The target is the RNA-binding protein Hfq from Verminephrobacter eiseniae.

Target sequence: MSNKGQLLQEPFLNTLRREHVPVSIYLVNGIKLQGQIESFDQYVVLLRNTVTQMVFKHAISTIVPGRAVHFSTAEPADANSNNG

Starting minibinder sequence: PSDEEIEEYFEHAVYEVSAPHKEELRSGKLVHAILKIYPPSLPPGEYVEFKILFRVEDGRVVVLEFEAKNVSESAKERIKERFKEALERVLRN

Backbone model:
Amino acid sequence: MSNKGQLLQEPFLNTLRREHVPVSIYLVNGIKLQGQIESFDQYVVLLRNTVTQMVFKHAISTIVPGRAVHFSTAEPADANSNNG
Amino acid sequence: PSDEEIEEYFEHAVYEVSAPHKEELRSGKLVHAILKIYPPSLPPGEYVEFKILFRVEDGRVVVLEFEAKNVSESAKERIKERFKEALERVLRN
């Protein structure tokens, strides 16, 4: 497994991509990008809006979801809410 | 900023591509992109801009135009190749 998730690729990013959550991505240089995560790998995030923006994870300071998400305990299909 | 500094900070770049989805990139249509590199010798928020016209054929990026001011031709060529490699990597995923 690749080293730790400082790369923002673990369940958080995958949940945002899978659920098409609108996000704001803040870069270390103060630039703010907005869109939905289209894809990502170890090195980059591809952000979609009216244009597609690609940024290196190294340049990202934080990613803020536009709505609440549960990214760690939600299982694959959100079918696992036994106790409503 | 020098050519060396611009190339060093390529990994802090932002790319804006005129296609809204990755699949439209693969369509083979002409796509405009702006690559913004933020070297620390420039004031915060300022960048070196590369205007790019390209298309994707069989998973490969074919660059038709690659324009920047105050960047040497050799540095532009190297940055162009890194742009192609980064985008092709993303398209493979």

All structures and effects described here are computed predictions, and none has been confirmed by experiment.

## Variant 1: V17L

V17L lengthens a hydrophobic side chain in the binder's first strand. The starting design, which is the first baseline, has no reliable placement on Hfq, so V17 has no assignable contacts. The swap is expected to hurt. The variant's placement is also uncertain, and contacts cannot explain the result.

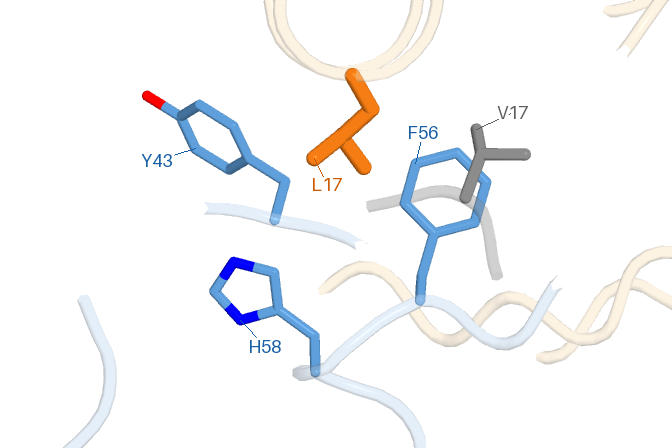
V17L near target Y43, F56 and H58, with the old binder laid onto the new pose, the old side chain gray, the new one orange and target residues blue. Only one of the repeated predictions is pictured each time, with dashes for its possible hydrogen bonds; the text counts only contacts that most of the models share.

## Variant 2: E16Q+V17L

E16Q+V17L repeats the leucine and removes the negative charge beside it, where E16 likewise has no assignable partner. This pair is also expected to hurt. The binder still lacks a dependable position, leaving the cause unclear, and the starting design remains the baseline.

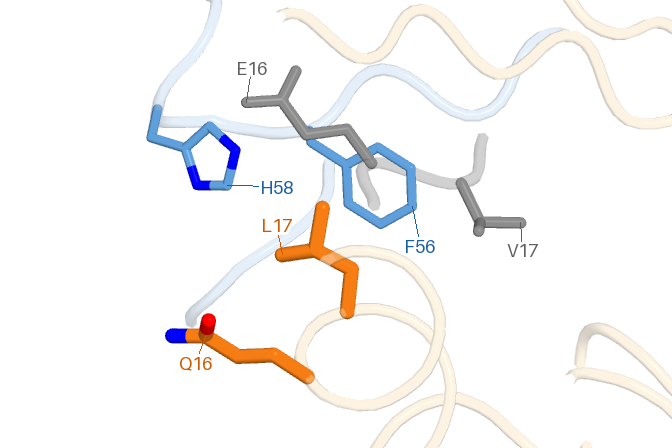
E16Q+V17L near target F56 and H58, with the old binder laid onto the new pose.

## Variant 3: Y15I+A86E

Y15I+A86E replaces an aromatic ring in the first strand with a branched aliphatic side chain and adds a glutamate to the third helix. Neither old residue has defined contacts. Together the swaps are expected to help greatly, and both enter the baseline.

The binder now takes a definite position. I15 forms a backbone-to-backbone hydrogen bond with target M54 and packs against that residue, while E86 rests on target F56. Isoleucine favors strand geometry and suits a nonpolar methionine neighbor, so it plausibly supports strand pairing, although the two swaps cannot be credited separately.

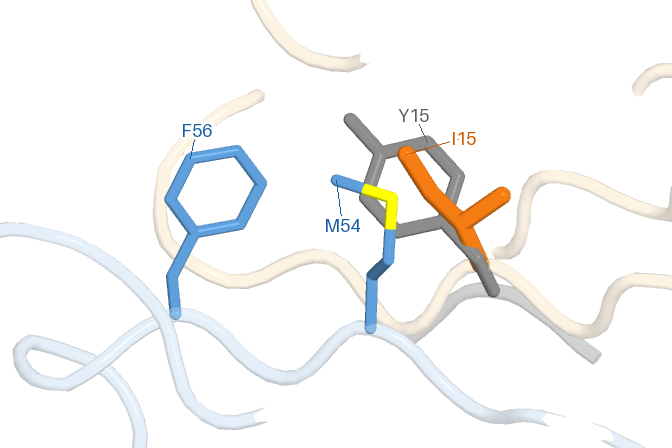
Y15I with target M54 and F56.

## Variant 4: A13G+G45Y

A13G+G45Y alters two binder loop residues: A13, which lies against target F56, and G45, which grazes target I31. The combination is expected to hurt and is dropped.

Y45 packs against target I31, but G13 only brushes F56 and its neighbors, and binder A19 loses its backbone hydrogen bond with target T52. A flexible glycine just before the strand may loosen the pairing, though the tyrosine could also be responsible.

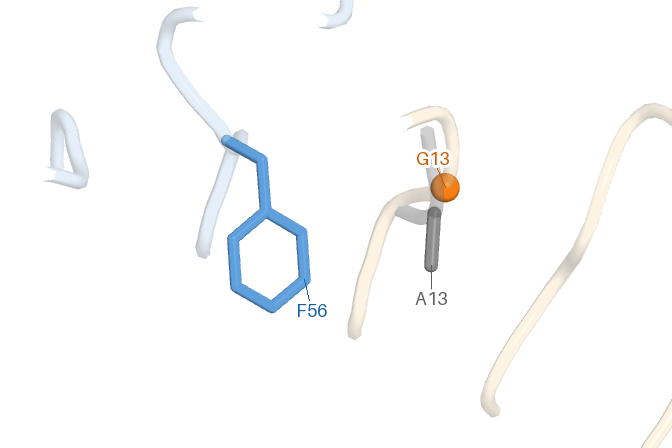
A13G with target F56.

## Variant 5: I15E

I15E puts a charge on the strand residue that pairs with and packs against target M54. This is expected to hurt severely. The binder no longer has a reliable placement, probably because a carboxylate is costly to bury against methionine and glutamate favors strands less than isoleucine does. I15 stays.

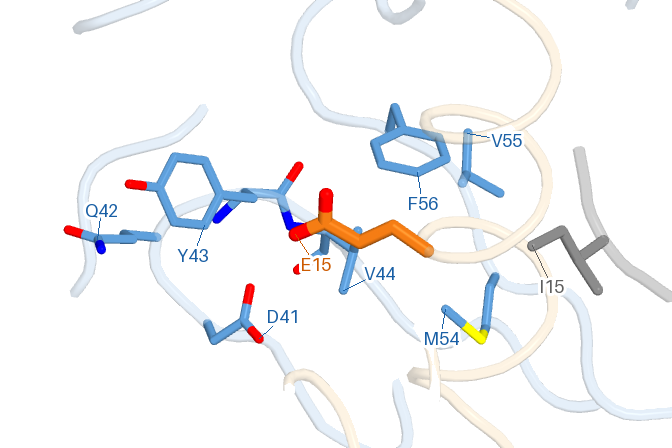
I15E laid onto the earlier design's pose, with target residues including V44, M54 and F56.

## Variant 6: V17L

V17L returns on a baseline in which V17 shares a backbone hydrogen bond with target T52. Here the swap is expected to help, and it is carried forward.

L17 keeps that bond and adds packing against T52, while binder V14 gains contact with target V55. Leucine's extra reach seems useful only once the strand is seated, which would explain the opposite result in the starting design.

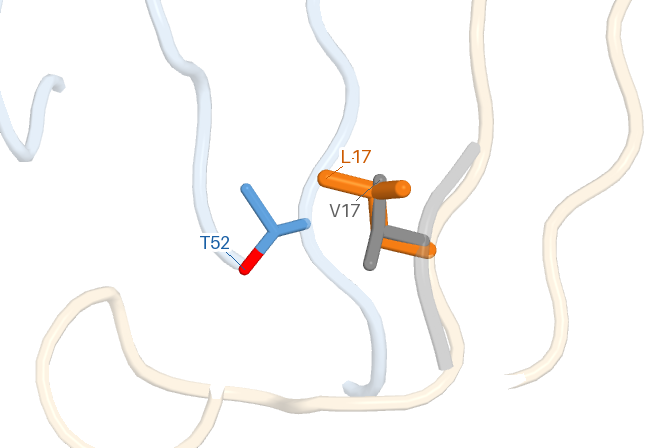
V17L with target T52.

## Variant 7: P20I

P20I replaces the loop proline just past the first strand, whose backbone hydrogen-bonds to target T52. Little change is expected, so proline stays.

I20 retains the bond and reaches target R48, and binder H21 replaces K22 as the hydrogen-bond partner of target E38. These gains and losses may roughly cancel.

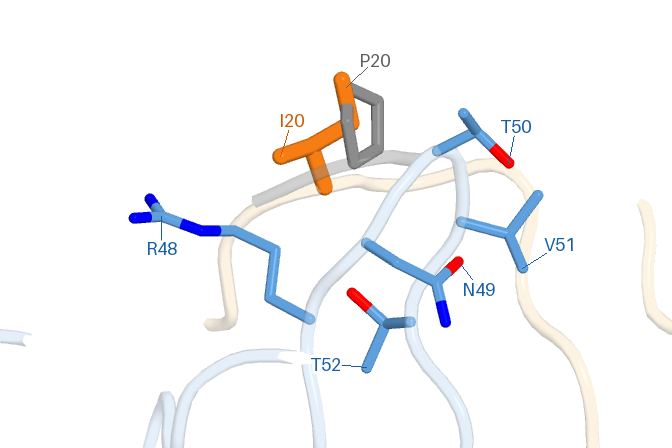
P20I with target R48 through T52.

## Variant 8: E16R

E16R reverses the charge of a strand residue that lies against target Q53 and hydrogen-bonds to it. The reversal is expected to hurt badly, and E16 is kept. The variant cannot be placed with confidence. Arginine is longer and cannot accept hydrogen bonds through its side chain as glutamate does, so size, charge or both may be at fault.

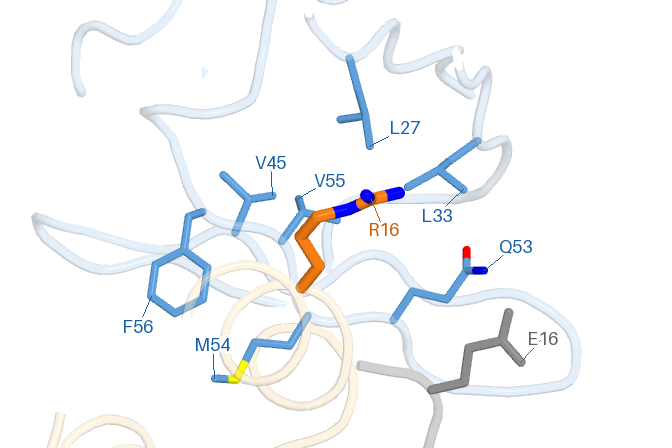
E16R laid onto the earlier design's pose, with target residues including L33, Q53 and V55.

## Variant 9: E11D+V90L

E11D+V90L shortens a loop residue resting on target F56 and enlarges a third-helix residue touching target L46 and M54. The pair is expected to make little difference and is not adopted.

D11 only skims target F56, and L90 keeps L46 but not M54. Binder L17 loses its packing on target T52, and binder R89 its salt bridge with target D41. The contacts do not explain why these losses are tolerated.

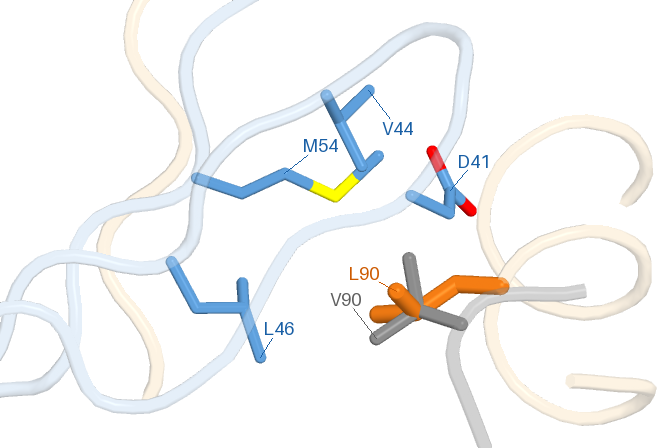
V90L with target D41, V44, L46 and M54.

## Variant 10: H12L+E16L

H12L+E16L makes two polar residues hydrophobic: loop residue H12, which touches target H58, and E16, the partner of target Q53. It is expected to hurt substantially, and the baseline stands.

The binder docks differently, with L12 on target V44 and M54 and L16 on target D41 and L46. The leucines may draw it into a competing arrangement on the patch that binder V90 otherwise occupies.

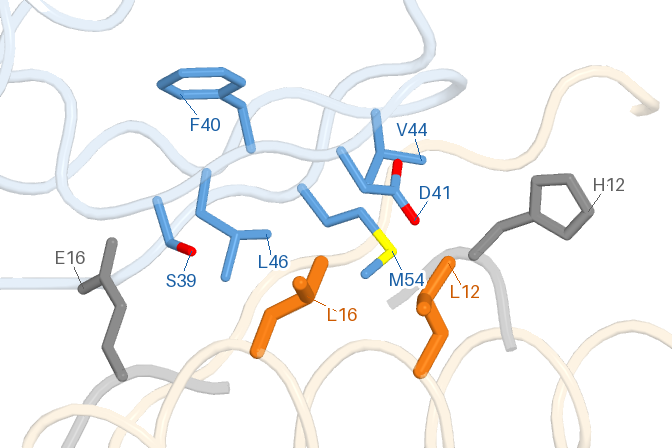
H12L+E16L near target D41, V44, L46 and M54, with the old binder laid onto the new pose.

## Variant 11: F10Q+V90L

F10Q+V90L removes a loop phenylalanine that sits against target F56 and again enlarges the valine on target L46 and M54. These swaps are expected to hurt greatly, and neither is kept.

Q10 finds no lasting partner, and L90 touches target V44 and M54. Binder I15 picks up target F56 as E11 leaves it, and the binder's R89 salt bridge disappears. Since V90L is tolerated alongside E11D, lost aromatic packing at position 10 is the likelier cause, though it is not tested alone.

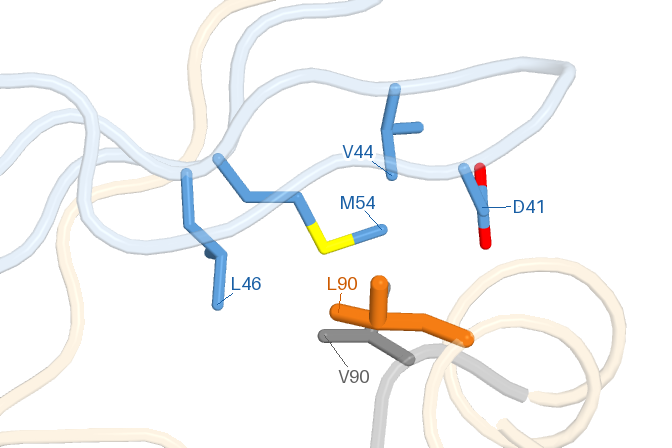
V90L with target D41, V44, L46 and M54.

## Variant 12: E11K+L17G

E11K+L17G reverses a charge beside target F56 and removes the side chain lying against target T52. The combination is expected to hurt considerably and is set aside.

K11 makes a backbone hydrogen bond to target H58. G17 keeps its backbone bond with T52 but loses the packing, and binder V14 parts from target V55. Glycine probably destabilizes the pairing strand, although the lysine may contribute.

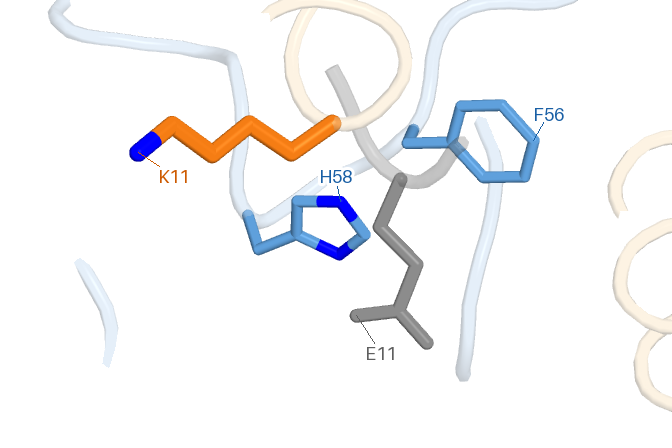
E11K with target F56 and H58.

## Variant 13: P20V

P20V substitutes valine for the loop proline bonded through its backbone to target T52. It is expected to hurt, so P20 remains.

V20 loses that bond and makes only glancing contacts, while binder L17 stops packing against T52. Valine may give up proline's rigidity without the reach that lets isoleucine compensate at target R48.

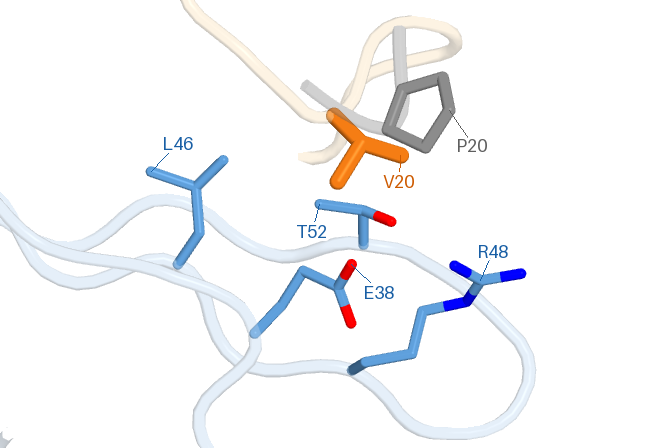
P20V near target E38, L46, R48 and T52, with the old binder laid onto the new pose.

## Variant 14: A13V+E16S

A13V+E16S enlarges an alanine that now only brushes target M54, V55 and F56, and shortens the partner of target Q53. The pair is expected to hurt severely and is discarded. No dependable placement remains. Crowding at position 13 and the loss of glutamate's reach or charge are both possible causes.

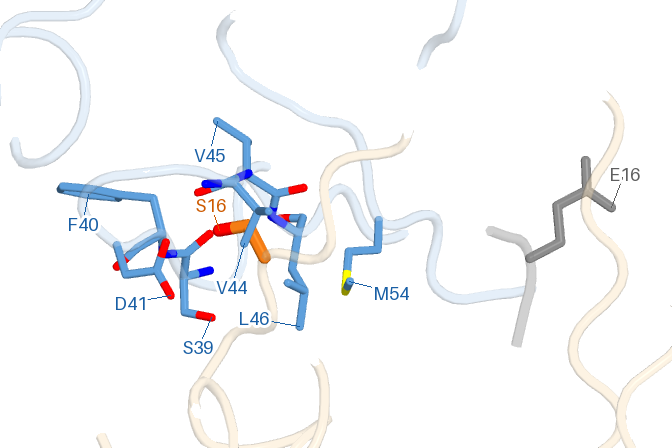
E16S laid onto the earlier design's pose, with target residues including D41, V44, L46 and M54.

## Variant 15: A13Y

A13Y puts a large ring in place of the same alanine near target M54, V55 and F56. This swap is expected to hurt greatly, and alanine stays.

Y13 packs against target M54 and F56, and binder H21, K22 and Y38 gain contacts too. The added contacts do not explain the result, though the ring might disturb the fit of the neighboring strand.

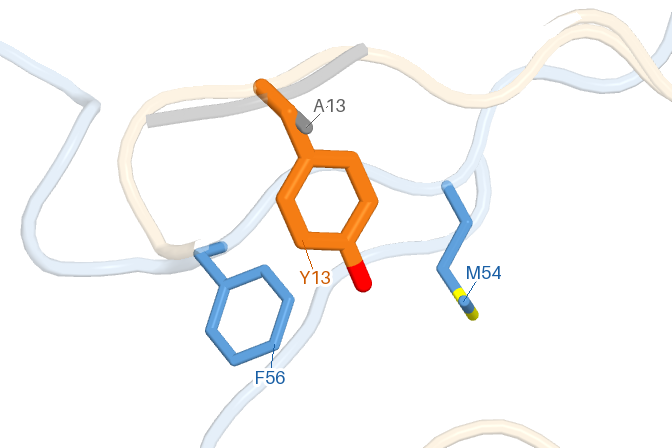
A13Y with target M54 and F56.

## Variant 16: V90M

V90M gives a longer, flexible side chain to the helix position touching target L46 and M54. The expected effect is about neutral, and the baseline is unchanged.

M90 adds target V44 to those contacts, and binder N93 meets target D41. The cost of ordering a flexible methionine may offset the wider coverage.

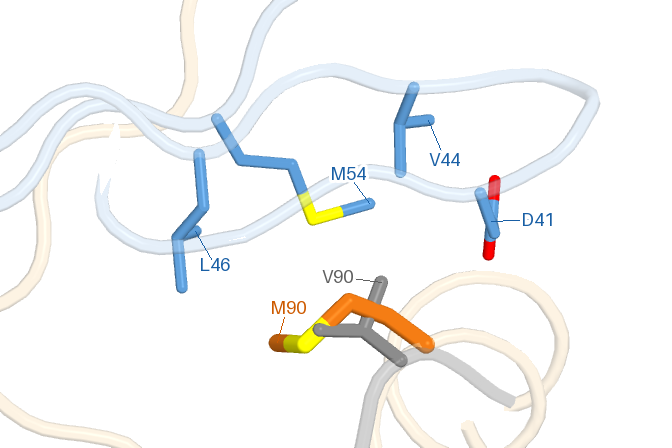
V90M with target D41, V44, L46 and M54.

## Variant 17: V90F

V90F sets an aromatic ring where valine meets target L46 and M54. It is expected to help and joins the baseline.

F90 spans target D41, V44, L46 and M54, and a broad, rigid ring probably covers this largely nonpolar patch better than valine, leucine or methionine. Binder P20 and H21 gain packing on target R48 and E38, respectively. Meanwhile binder E16 leaves target Q53 for V51 and binder L17 stops packing against target T52, so neither lost interaction appears essential.

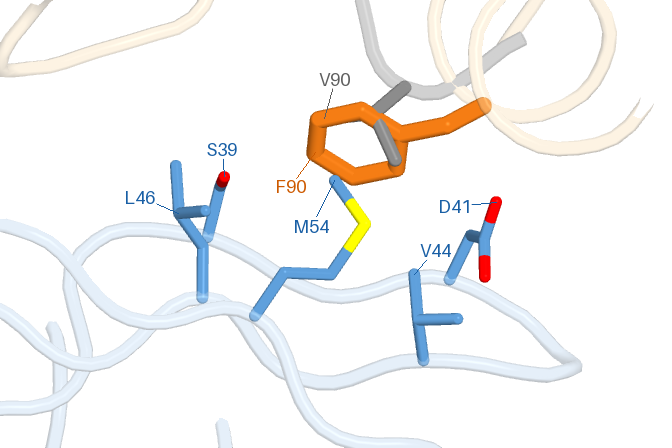
V90F with target S39, D41, V44, L46 and M54.

## Variant 18: I15K+E86D

I15K+E86D charges the strand residue paired with target M54 and shortens the helix residue on target F56. The swaps are expected to hurt badly and are not retained.

The binder shifts to another pose, in which neither new residue holds a steady contact. The result echoes I15E and suggests that position 15 tolerates neither charge, although E86D may share the blame.

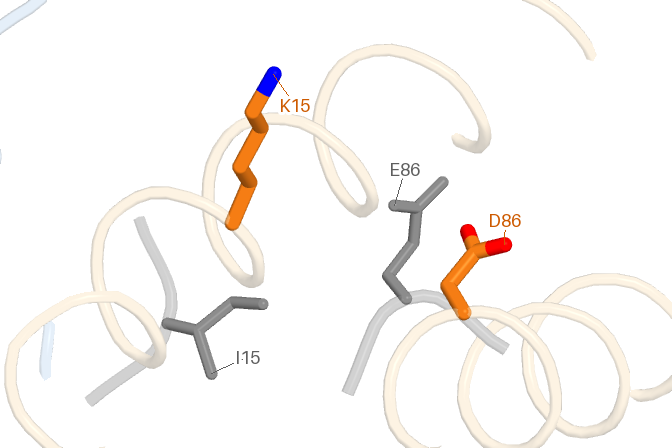
I15K+E86D, with the old binder laid onto the new pose and no target residue close enough to draw.

## What the predictions favor

The best design carries Y15I+V17L+A86E+V90F. It has a confidently modelled interface and is predicted to bind far better than the start.

Final sequence: PSDEEIEEYFEHAVIELSAPHKEELRSGKLVHAILKIYPPSLPPGEYVEFKILFRVEDGRVVVLEFEAKNVSESAKERIKERFKEELERFLRN

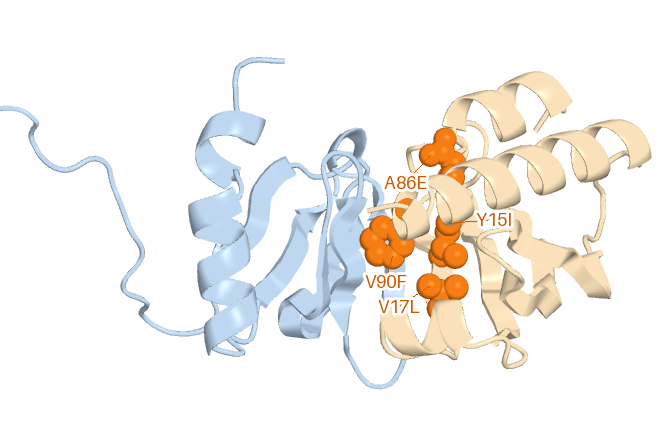
The final complex, with Hfq pale blue, the binder pale orange and side chains that differ from the start as orange spheres.

The predictions favor a binder strand that pairs with Hfq from T52 to M54, through the backbones of binder positions 15 and 17. Position 15 does best with a nonpolar, strand-forming residue such as isoleucine, and leucine is preferred at 17 once the strand is seated. Binder V14 adds packing against target L33, Q53 and V55. Glutamate is favored at 16, where every variant with a replacement fares worse, although only arginine is tested alone.

Two patches flank this pairing. The target surface around V44, L46 and M54 favors phenylalanine at binder position 90, while target F56 is covered by binder F10, E11 and E86, with the ring at 10 probably worth keeping. In the binder's loops, the predictions favor a small alanine at 13 and proline or isoleucine at 20.

They disfavor charge at binder position 15, bulk at 13 and valine at 20. On the less certain evidence of paired swaps, they also disfavor glycine in or just before the pairing strand, and leucines at 12 and 16 that may redirect the binder.